Q: A loop tyrosine on the target lies where two of the binder's helices come together. The target is a DinB-like domain-containing protein from the Parcubacteria group, possibly just one domain of it, and the binder is a 94-residue minibinder.

The target sequence is MKTDILQEAIESFDAAVLRFPQDKRRIKLFGEWNLQDIIAHVSGWNIARIEEINRLIDGKEITFINDYDEFNRQSILTRRSYDWDYIYKEFLQTSHDLINAYPKIPDNLLNKRIWSDKEFTPSKWIGIDTDHIKEHLVEIEKFVDKP

The starting binder is METPKERFKELLDEFYGLGADAVPPNEPGGEDPLYERIFDSDNPEVKRLQKRANALALEIIFNQDLTDEQVEKRLDEMEAAFEEIREILDEEEQ

Structure prediction before any mutation:
């Protein structure tokens, strides 16, 4: 499975994160979320996807995450007491791990449905992850490229 | 009877949430949310307990192989760690 589009999206997001004003990292510019919350949220979904890929490869059952809002809340709340260095390092590590996890999916599983009642296949996961991080890139760029 | 998932949500609300423990930052005598108090603390024991509690929380979130009994045990440990953190912080702030 090719990962170059996801990797490019992650690199673009990372570049925007590094250019984001440092003194605004903990300001709630995104509803109730600050930049550190966005990054924590991305890390949470990276970890969830990595676990789903690992379970797929091992032939284990994969529980569908139904309540996205609660999952996002848990991902953010468990990380709100950590500083920037932890939050940013976790994002870098989990993004690297995700990029390395996708090629491990056997080709014969790429187009098989994961849940019998849903249209998700492993081949669709990488596009979902790419679109997700691109949405956050658009969101944070509003504060980076100030003229 | 409260499910382990419901209990987990309630514990996160109690110890990290923005609800009853949050006070507007510009009010005299207001309390910071617990996560801010932990963030601001230099106490190594607070940091150790925070790391323990968060490791337990992450296992509950991501380890799909835990039984309800294993989840409840982790919730007990998580709650005890947060209660100890709150006690330490309350003494430091007197």
């Amino acid at each position: 499975m090719k990962t170059d589009i996801l990797q490019e999206a992650i690199e673009s997001f990372d570049a925007a994160v590094l250019r984001f004003p440092q003194d605004k990292r903990r300001i709630k510019l995104f509803g109730e979320w600050n930049l550190q919350d966005i990054i924590a949220h991305v890390s949470g979904w990276n970890i969830a996807r990595i676990e789903e890929i690992n379970r797929l490869i091992d032939g284990k059952e994969i529980t569908f995450i139904n309540d996205y809002d609660e999952f996002n809340r848990q991902s953010i709340l468990t990380r709100r007491s950590y500083d920037w260095d932890y939050i940013y390092k976790e994002f870098l590590q989990t993004s690297h791990d995700l990029i390395n996890a996708y090629p491990k999916i056997p080709d014969n599983l790429l187009n098989k449905r994961i849940w019998s009642d849903k249209e998700f296949t492993p081949s669709k996961w990488i596009g979902i992850d790419t679109d997700h991080i691109k949405e956050h890139l658009v969101e944070i760029e509003k504060f980076v490229d100030k003229p | 009877m409260e499910t382990p998932k419901e209990r987990f949500k309630e514990l996160l609300d109690e110890f990290y949430g923005l609800g009853a423990d949050a006070v507007p930052p510009n009010e005299p005598g207001g309390e910071d949310p617990l996560y801010e108090r932990i963030f601001d603390s230099d106490n190594p024991e607070v940091k150790r307990l925070q790391k323990r509690a968060n490791a337990l929380a992450l296992e509950i979130i991501f380890n799909q192989d835990l039984t309800d009994e294993q989840v409840e045990k982790r919730l007990d440990e998580m709650e005890a760690a947060f209660e100890e953190i709150r006690e330490i912080l309350d003494e430091e702030e007197q």

What kind of evidence is there about the interface around that tyrosine, the target's Tyr82?

A: Every structure and outcome here is computed, and none has been confirmed by experiment. Each design edits the binder and is compared with the running best, which is initially the starting sequence.

Q: The first edit is Tyr35→Trp, in helix 2, where the tyrosine rests against the target's Arg80 and Ser81. What happens?

A: Computed binding is essentially unchanged, so the edit is not kept. Tryptophan covers the same residues, although the binder's Glu36 loses its salt bridge to the target's Arg26. Either aromatic ring seems to serve.

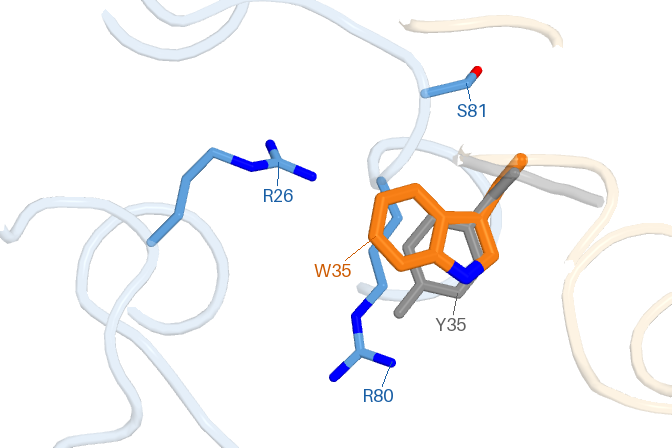
Tyr35→Trp near Arg26, Arg80 and Ser81, with the old side chain gray, the new one orange and the target's residues blue. Only one of the repeated predictions is pictured each time, with dashes for its possible hydrogen bonds; only those that persist from model to model count as bonds in the text.

Q: What about Leu12→Ile + Gly17→Ile + Ile61→Lys? Leu12 in helix 1 touches the target's Gln74, loop residue Gly17 grazes its Leu77, and Ile61 in helix 3 meets its Phe71 and Gln74.

A: The calculation strongly disfavors this design and cannot place the binder reliably. A charge beside Phe71 or bulk in place of a loop glycine could be costly, but the edits cannot be separated.

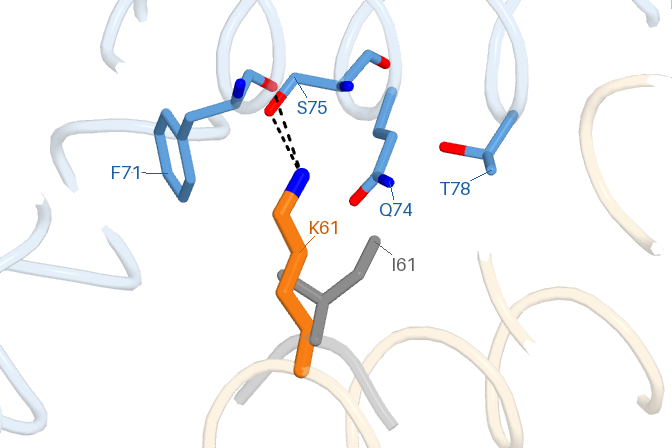
Ile61→Lys with the target's Phe71, Gln74, Ser75 and Thr78.

Q: Consider Tyr16→Arg + Lys51→Arg + Leu58→Tyr + Phe62→Met. Tyr16 in helix 1 lies on the target's Leu77. In helix 3, Lys51 brushes the target's Tyr82, Leu58 skims Thr78 and Arg79, and Phe62 covers Gly44, Ile47, Ala48 and Phe71.

A: Computed binding goes down sharply, with no dependable arrangement to inspect. Losing two aromatic rings while adding one elsewhere may upset the fit, though no single edit can be blamed.

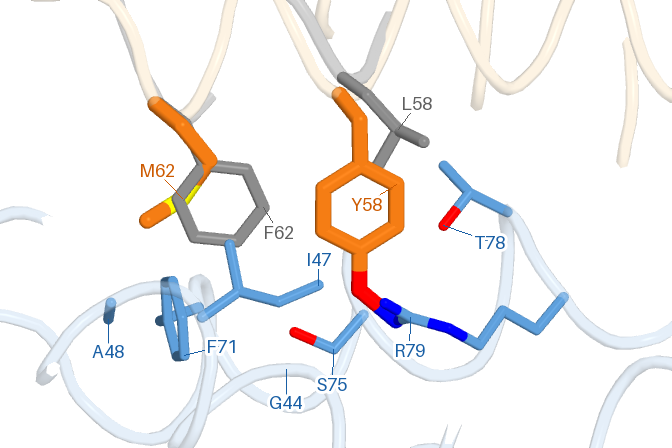
Phe62→Met and Leu58→Tyr with the target's Ile47, Ala48, Phe71, Thr78 and Arg79.

Q: And Phe39→Gly? This helix 2 ring sits against the target's Arg26, Ser81, Tyr82 and Asp83.

A: It is heavily disfavored by the calculation, and the binder's placement becomes uncertain. Glycine leaves no side chain to cover those loop residues and also tends to loosen helices. Both effects probably matter.

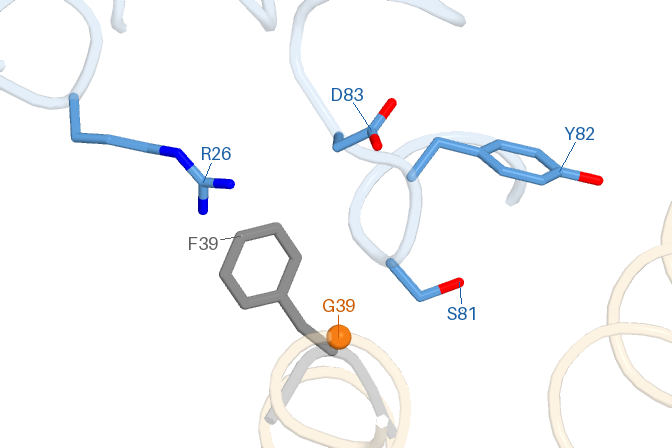
Phe39→Gly with the target's Arg26, Ser81, Tyr82 and Asp83.

Q: Next comes Leu12→Ile + Gln50→Met + Asp65→Glu. Leu12 touches the target's Gln74. Gln50 in helix 3 hydrogen-bonds to its Ser81 and leans on Tyr82, while Asp65, in a loop, forms a salt bridge with its Arg55.

A: Computed binding goes far down, again without a trustworthy complex. Methionine is a poor substitute for a hydrogen-bonding amide, and isoleucine branches closer to the backbone than leucine. Either might contribute, as might the longer acid.

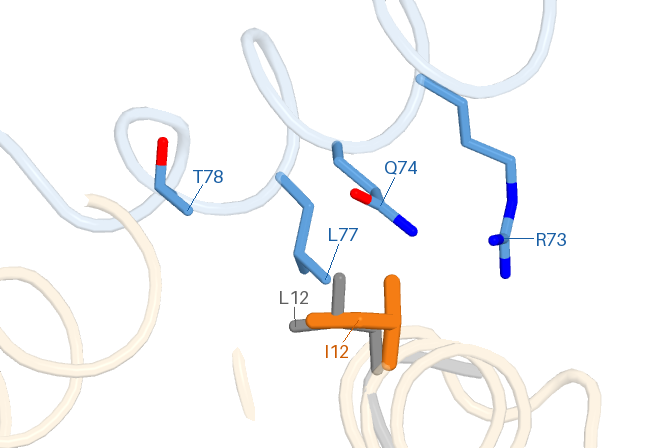
Leu12→Ile with the target's Arg73, Gln74, Leu77 and Thr78.

Q: How does Tyr35→Gln fare, replacing the ring beside the target's Arg80 and Ser81?

A: The calculation disfavors it. Glutamine hydrogen-bonds to Ser81 but gives up Arg80. The binder's Phe39 also loses the target's Asp83, and its Gln50 loses Tyr82. Since tryptophan is tolerated, a broad ring appears more useful here than that hydrogen bond.

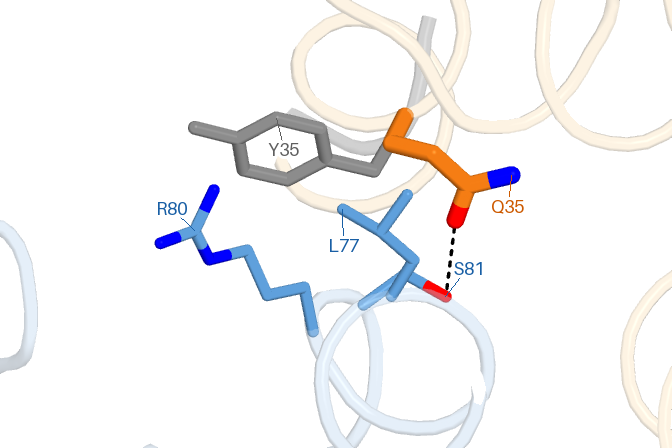
Tyr35→Gln with the target's Leu77, Arg80 and Ser81.

Q: What does Phe62→His do, where the phenylalanine covers the target's Gly44, Ile47, Ala48 and Phe71?

A: Computed binding goes up by a large margin, and this becomes the running best. Histidine keeps Ile47, Ala48 and Phe71 but no longer reaches Gly44. A smaller, more polar ring may sit more comfortably here, though no new contact explains the gain.

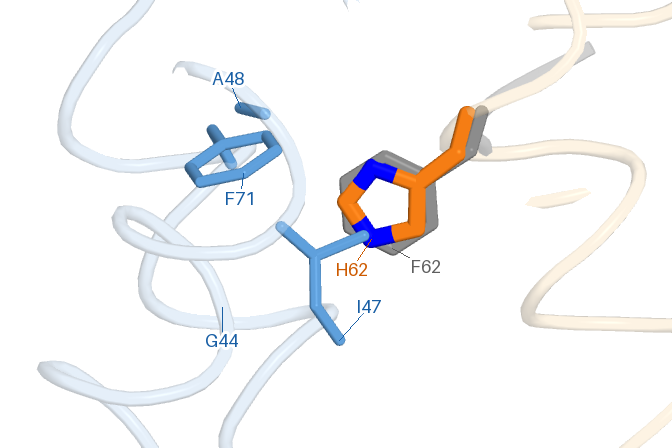
Phe62→His with the target's Gly44, Ile47, Ala48 and Phe71.

Q: Now take Val23→Tyr + Ala57→Gly + Leu58→Gln. Val23 is in a loop with no regular target contact. In helix 3, Ala57 grazes the target's Thr78, and Leu58 skims Thr78 and Arg79.

A: This design is favored by the calculation, so all three edits join the running best. Gln58 hydrogen-bonds to the backbone of Thr78 and lies along Arg79, while Tyr23 stays clear and Gly57 remains marginal. Elsewhere, the binder's Asn54 gains a hydrogen bond to the target's Ser81, His62 reaches Gly44, and Phe39 loses Ser81. An amide satisfying the target's backbone is a plausible cause, but it is not isolated.

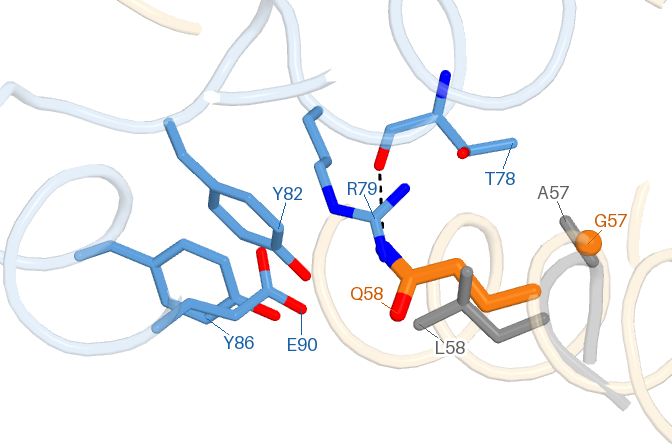
Leu58→Gln and Ala57→Gly with the target's Thr78, Arg79 and Tyr82.

Q: What does Tyr35→Trp do in this background, with the tyrosine still against the target's Arg80 and Ser81?

A: Computed binding holds roughly level, and Tyr35 stays. Tryptophan keeps Arg80 and trades Ser81 for Arg26, while the binder's Phe39 regains Ser81. The two rings seem to share out much the same surface.

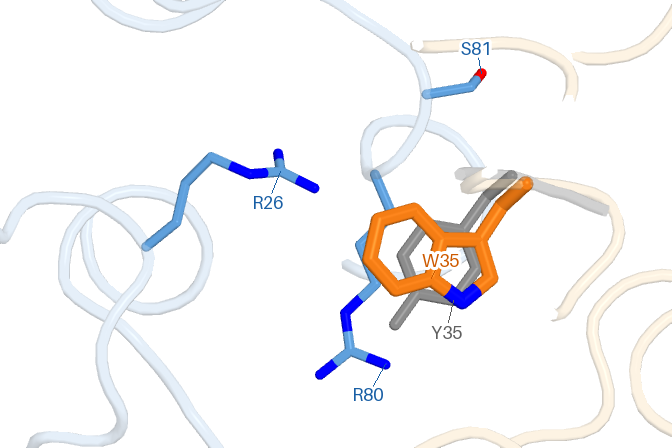
Tyr35→Trp with the target's Arg26, Arg80 and Ser81.

Q: And Phe8→Ile + Asp21→Leu + Lys51→Arg? Phe8 in helix 1 rests on the target's Gln74, loop residue Asp21 sits near its like-charged Glu32, and Lys51 now lies against its Tyr82.

A: The calculation disfavors the combination strongly. Leu21 finds the target's Ile76, Leu77 and Arg80, and Arg51 keeps Tyr82. However, Ile8 hardly reaches Gln74, and the binder's Tyr35 loses Ser81. Those losses may contribute. Replacing a repulsive charge with new hydrophobic contacts does not carry this set.

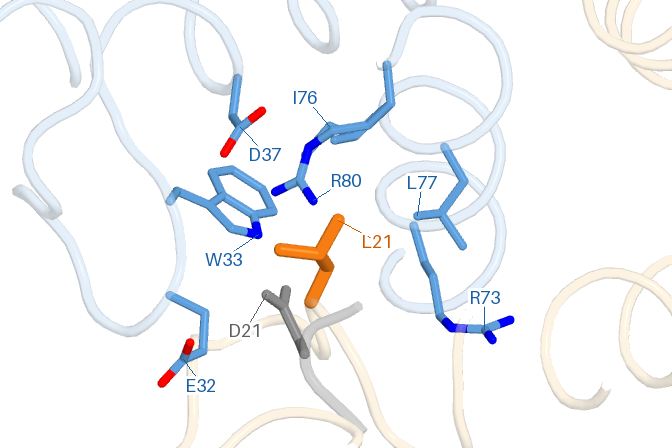
Asp21→Leu with the target's Glu32, Ile76, Leu77 and Arg80.

Q: Take Ile38→Asn + Gln50→Leu + Ile61→Thr + Asp65→Gln. Ile38 in helix 2 touches the target's Ser81, and Gln50 hydrogen-bonds to that serine and touches Tyr82. Ile61 meets the target's Phe71 and Gln74, and Asp65 now pairs with its Arg55 and Lys60.

A: Computed binding goes down steeply, and the binder shifts. Asn38 loses steady contact, Leu50 merely touches Ser81, and Gln65 touches Arg55 without either salt bridge. The binder's Phe39 leaves the target's Arg26, Tyr82 and Asp83. Thr61 keeps its neighbors and hydrogen-bonds to Gln74, His62 bonds to Arg79, and Tyr35 reaches Arg26, but these gains apparently cannot offset the losses.

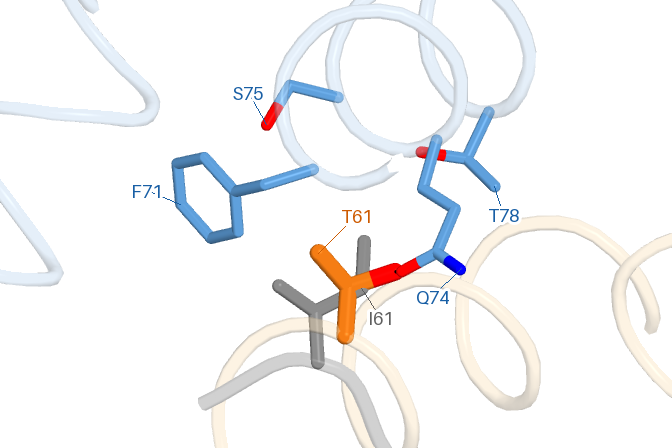
Ile61→Thr with the target's Phe71, Gln74, Ser75 and Thr78.

Q: What about Phe8→Tyr alone, on the ring that rests against the target's Gln74?

A: It is disfavored by the calculation. Tyrosine rests on Gln74 too, and its hydroxyl gains no hydrogen bond to the target. The contacts do not account for the drop.

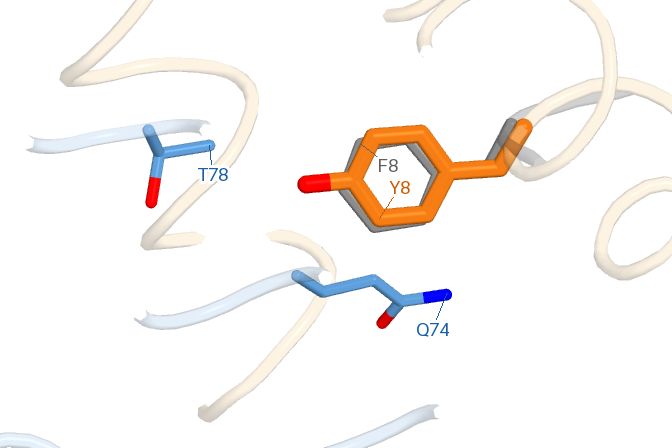
Phe8→Tyr with the target's Gln74 and Thr78.

Q: Then there is Leu12→Val + Asp13→Asn + Asn54→Gln. Leu12 now spans the target's Gln74 and Leu77, and its neighbor Asp13 forms a salt bridge with Arg73. Asn54 in helix 3 hydrogen-bonds to the target's Ser81 and Thr78 backbone, and touches Tyr82.

A: Computed binding goes down a long way. Val12 keeps only Leu77, Asn13 reduces the salt bridge to a hydrogen bond, and Gln54 touches Thr78 and Tyr82 without its predecessor's hydrogen bonds. The binder's Tyr16 gains Thr78, while His62 loses Ala48. Length and charge both seem to matter, though the cost cannot be divided among the edits.

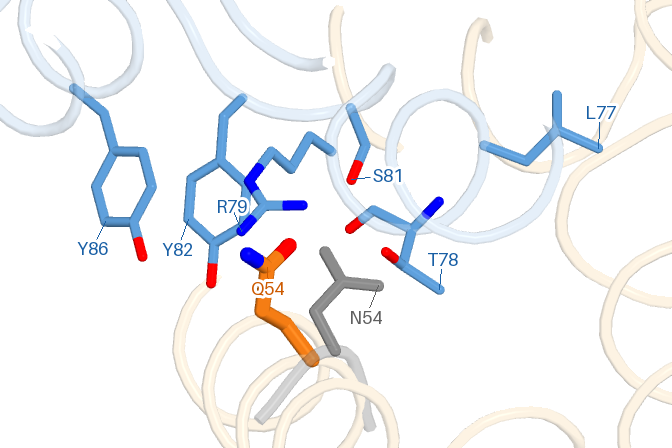
Asn54→Gln with the target's Thr78, Ser81 and Tyr82.

Q: How about Glu2→Ala + Phe8→Tyr + Phe39→Tyr + Gln50→Asn? Glu2, near the chain's start, has no lasting target contact. Phe8 rests on the target's Gln74, Phe39 meets its Arg26, Tyr82 and Asp83, and Gln50 bonds to its Ser81 and touches Tyr82.

A: The calculation favors this design, and all four edits enter the running best. Tyr39 adds Ser81, Asn50 keeps only the hydrogen bond, and the contacts at positions 2 and 8 are unchanged. The binder's Asn54 gains a hydrogen bond to the target's Tyr82, Tyr35 reaches Leu77, and Gln58 settles against Thr78. A closer fit around the Tyr82 loop may be responsible. Phe8→Tyr is disfavored alone, so it may simply be a passenger.

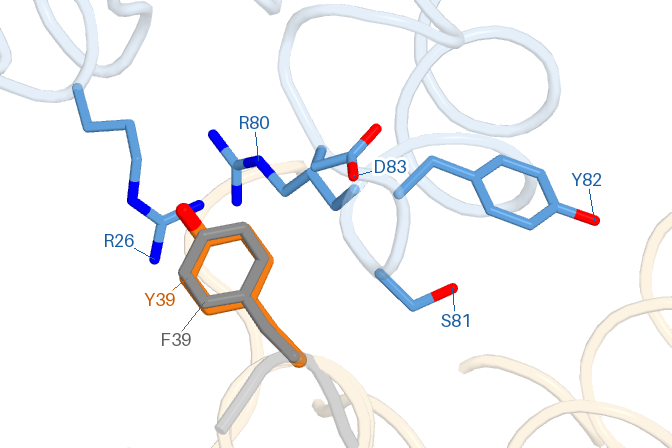
Phe39→Tyr with the target's Arg26, Ser81, Tyr82 and Asp83.

Q: What happens with Ala20→Pro, in a loop where alanine only brushes the target's Trp33 and Arg80?

A: Computed binding hardly moves, and the edit is not carried forward. Proline has no steady contact, while the binder's Leu18 reaches the target's Leu77 and its Tyr23 reaches Glu32. This loop seems able to rearrange at little cost.

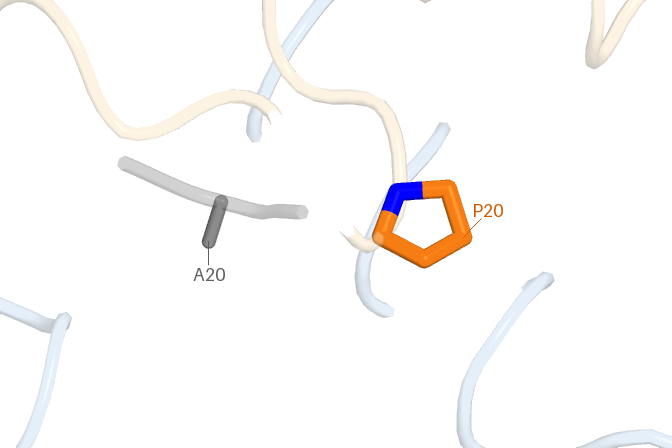
Ala20→Pro, with the old binder laid onto the new pose and no target residue close enough to draw.

Q: And Asn54→Gly? The asparagine now hydrogen-bonds to the target's Ser81, Tyr82 and Thr78 backbone.

A: Computed binding goes down, so Asn54 stays. Glycine only grazes Thr78 and Tyr82. The binder's Lys51 backbone picks up a hydrogen bond to Tyr82, but Tyr35 loses Leu77 and a hydrogen bond to Arg80, and Tyr39 loses Asp83. The short amide probably holds this region together.

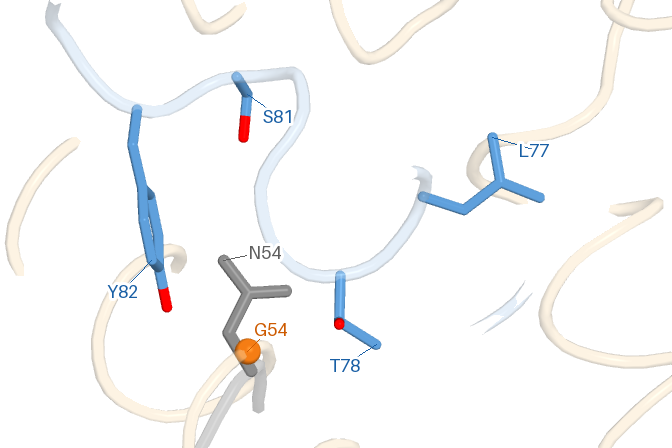
Asn54→Gly with the target's Leu77, Thr78, Ser81 and Tyr82.

Q: Which design is best overall?

A: It carries Glu2→Ala + Phe8→Tyr + Val23→Tyr + Phe39→Tyr + Gln50→Asn + Ala57→Gly + Leu58→Gln + Phe62→His. Its computed binding is far above the start's, and its interface is predicted with confidence.

Its sequence is MATPKERYKELLDEFYGLGADAYPPNEPGGEDPLYERIYDSDNPEVKRLNKRANALGQEIIHNQDLTDEQVEKRLDEMEAAFEEIREILDEEEQ

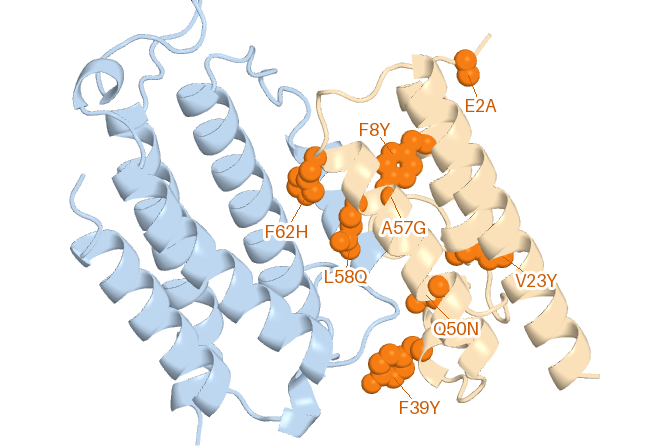
The final complex, with the target pale blue, the binder pale orange and the side chains that differ from the start as orange spheres.

Q: What does this target want from a binder?

A: The predictions favor aromatic rings at binder positions 35 and 39, against the target's loop from Arg80 to Asp83. They favor amides at 50, 54 and 58, hydrogen-bonding to the target's Ser81, Tyr82 and Thr78 backbone, although only Asn54 is tested alone. At 62, histidine is preferred to phenylalanine against the target's Ile47, Ala48 and Phe71.

Evidence from combined edits is less certain, but supports keeping the binder's Leu12, Tyr16 and Ile61 along the target helix bearing Phe71, Gln74 and Leu77. It also supports the binder's Asp13 and Asp65 opposite the target's Arg73 and Arg55. The predictions argue against glycine at 39 or 54, glutamine at 35, tyrosine at 8 as a lone edit, and combinations that remove those salt bridges or the hydrogen bond from position 50.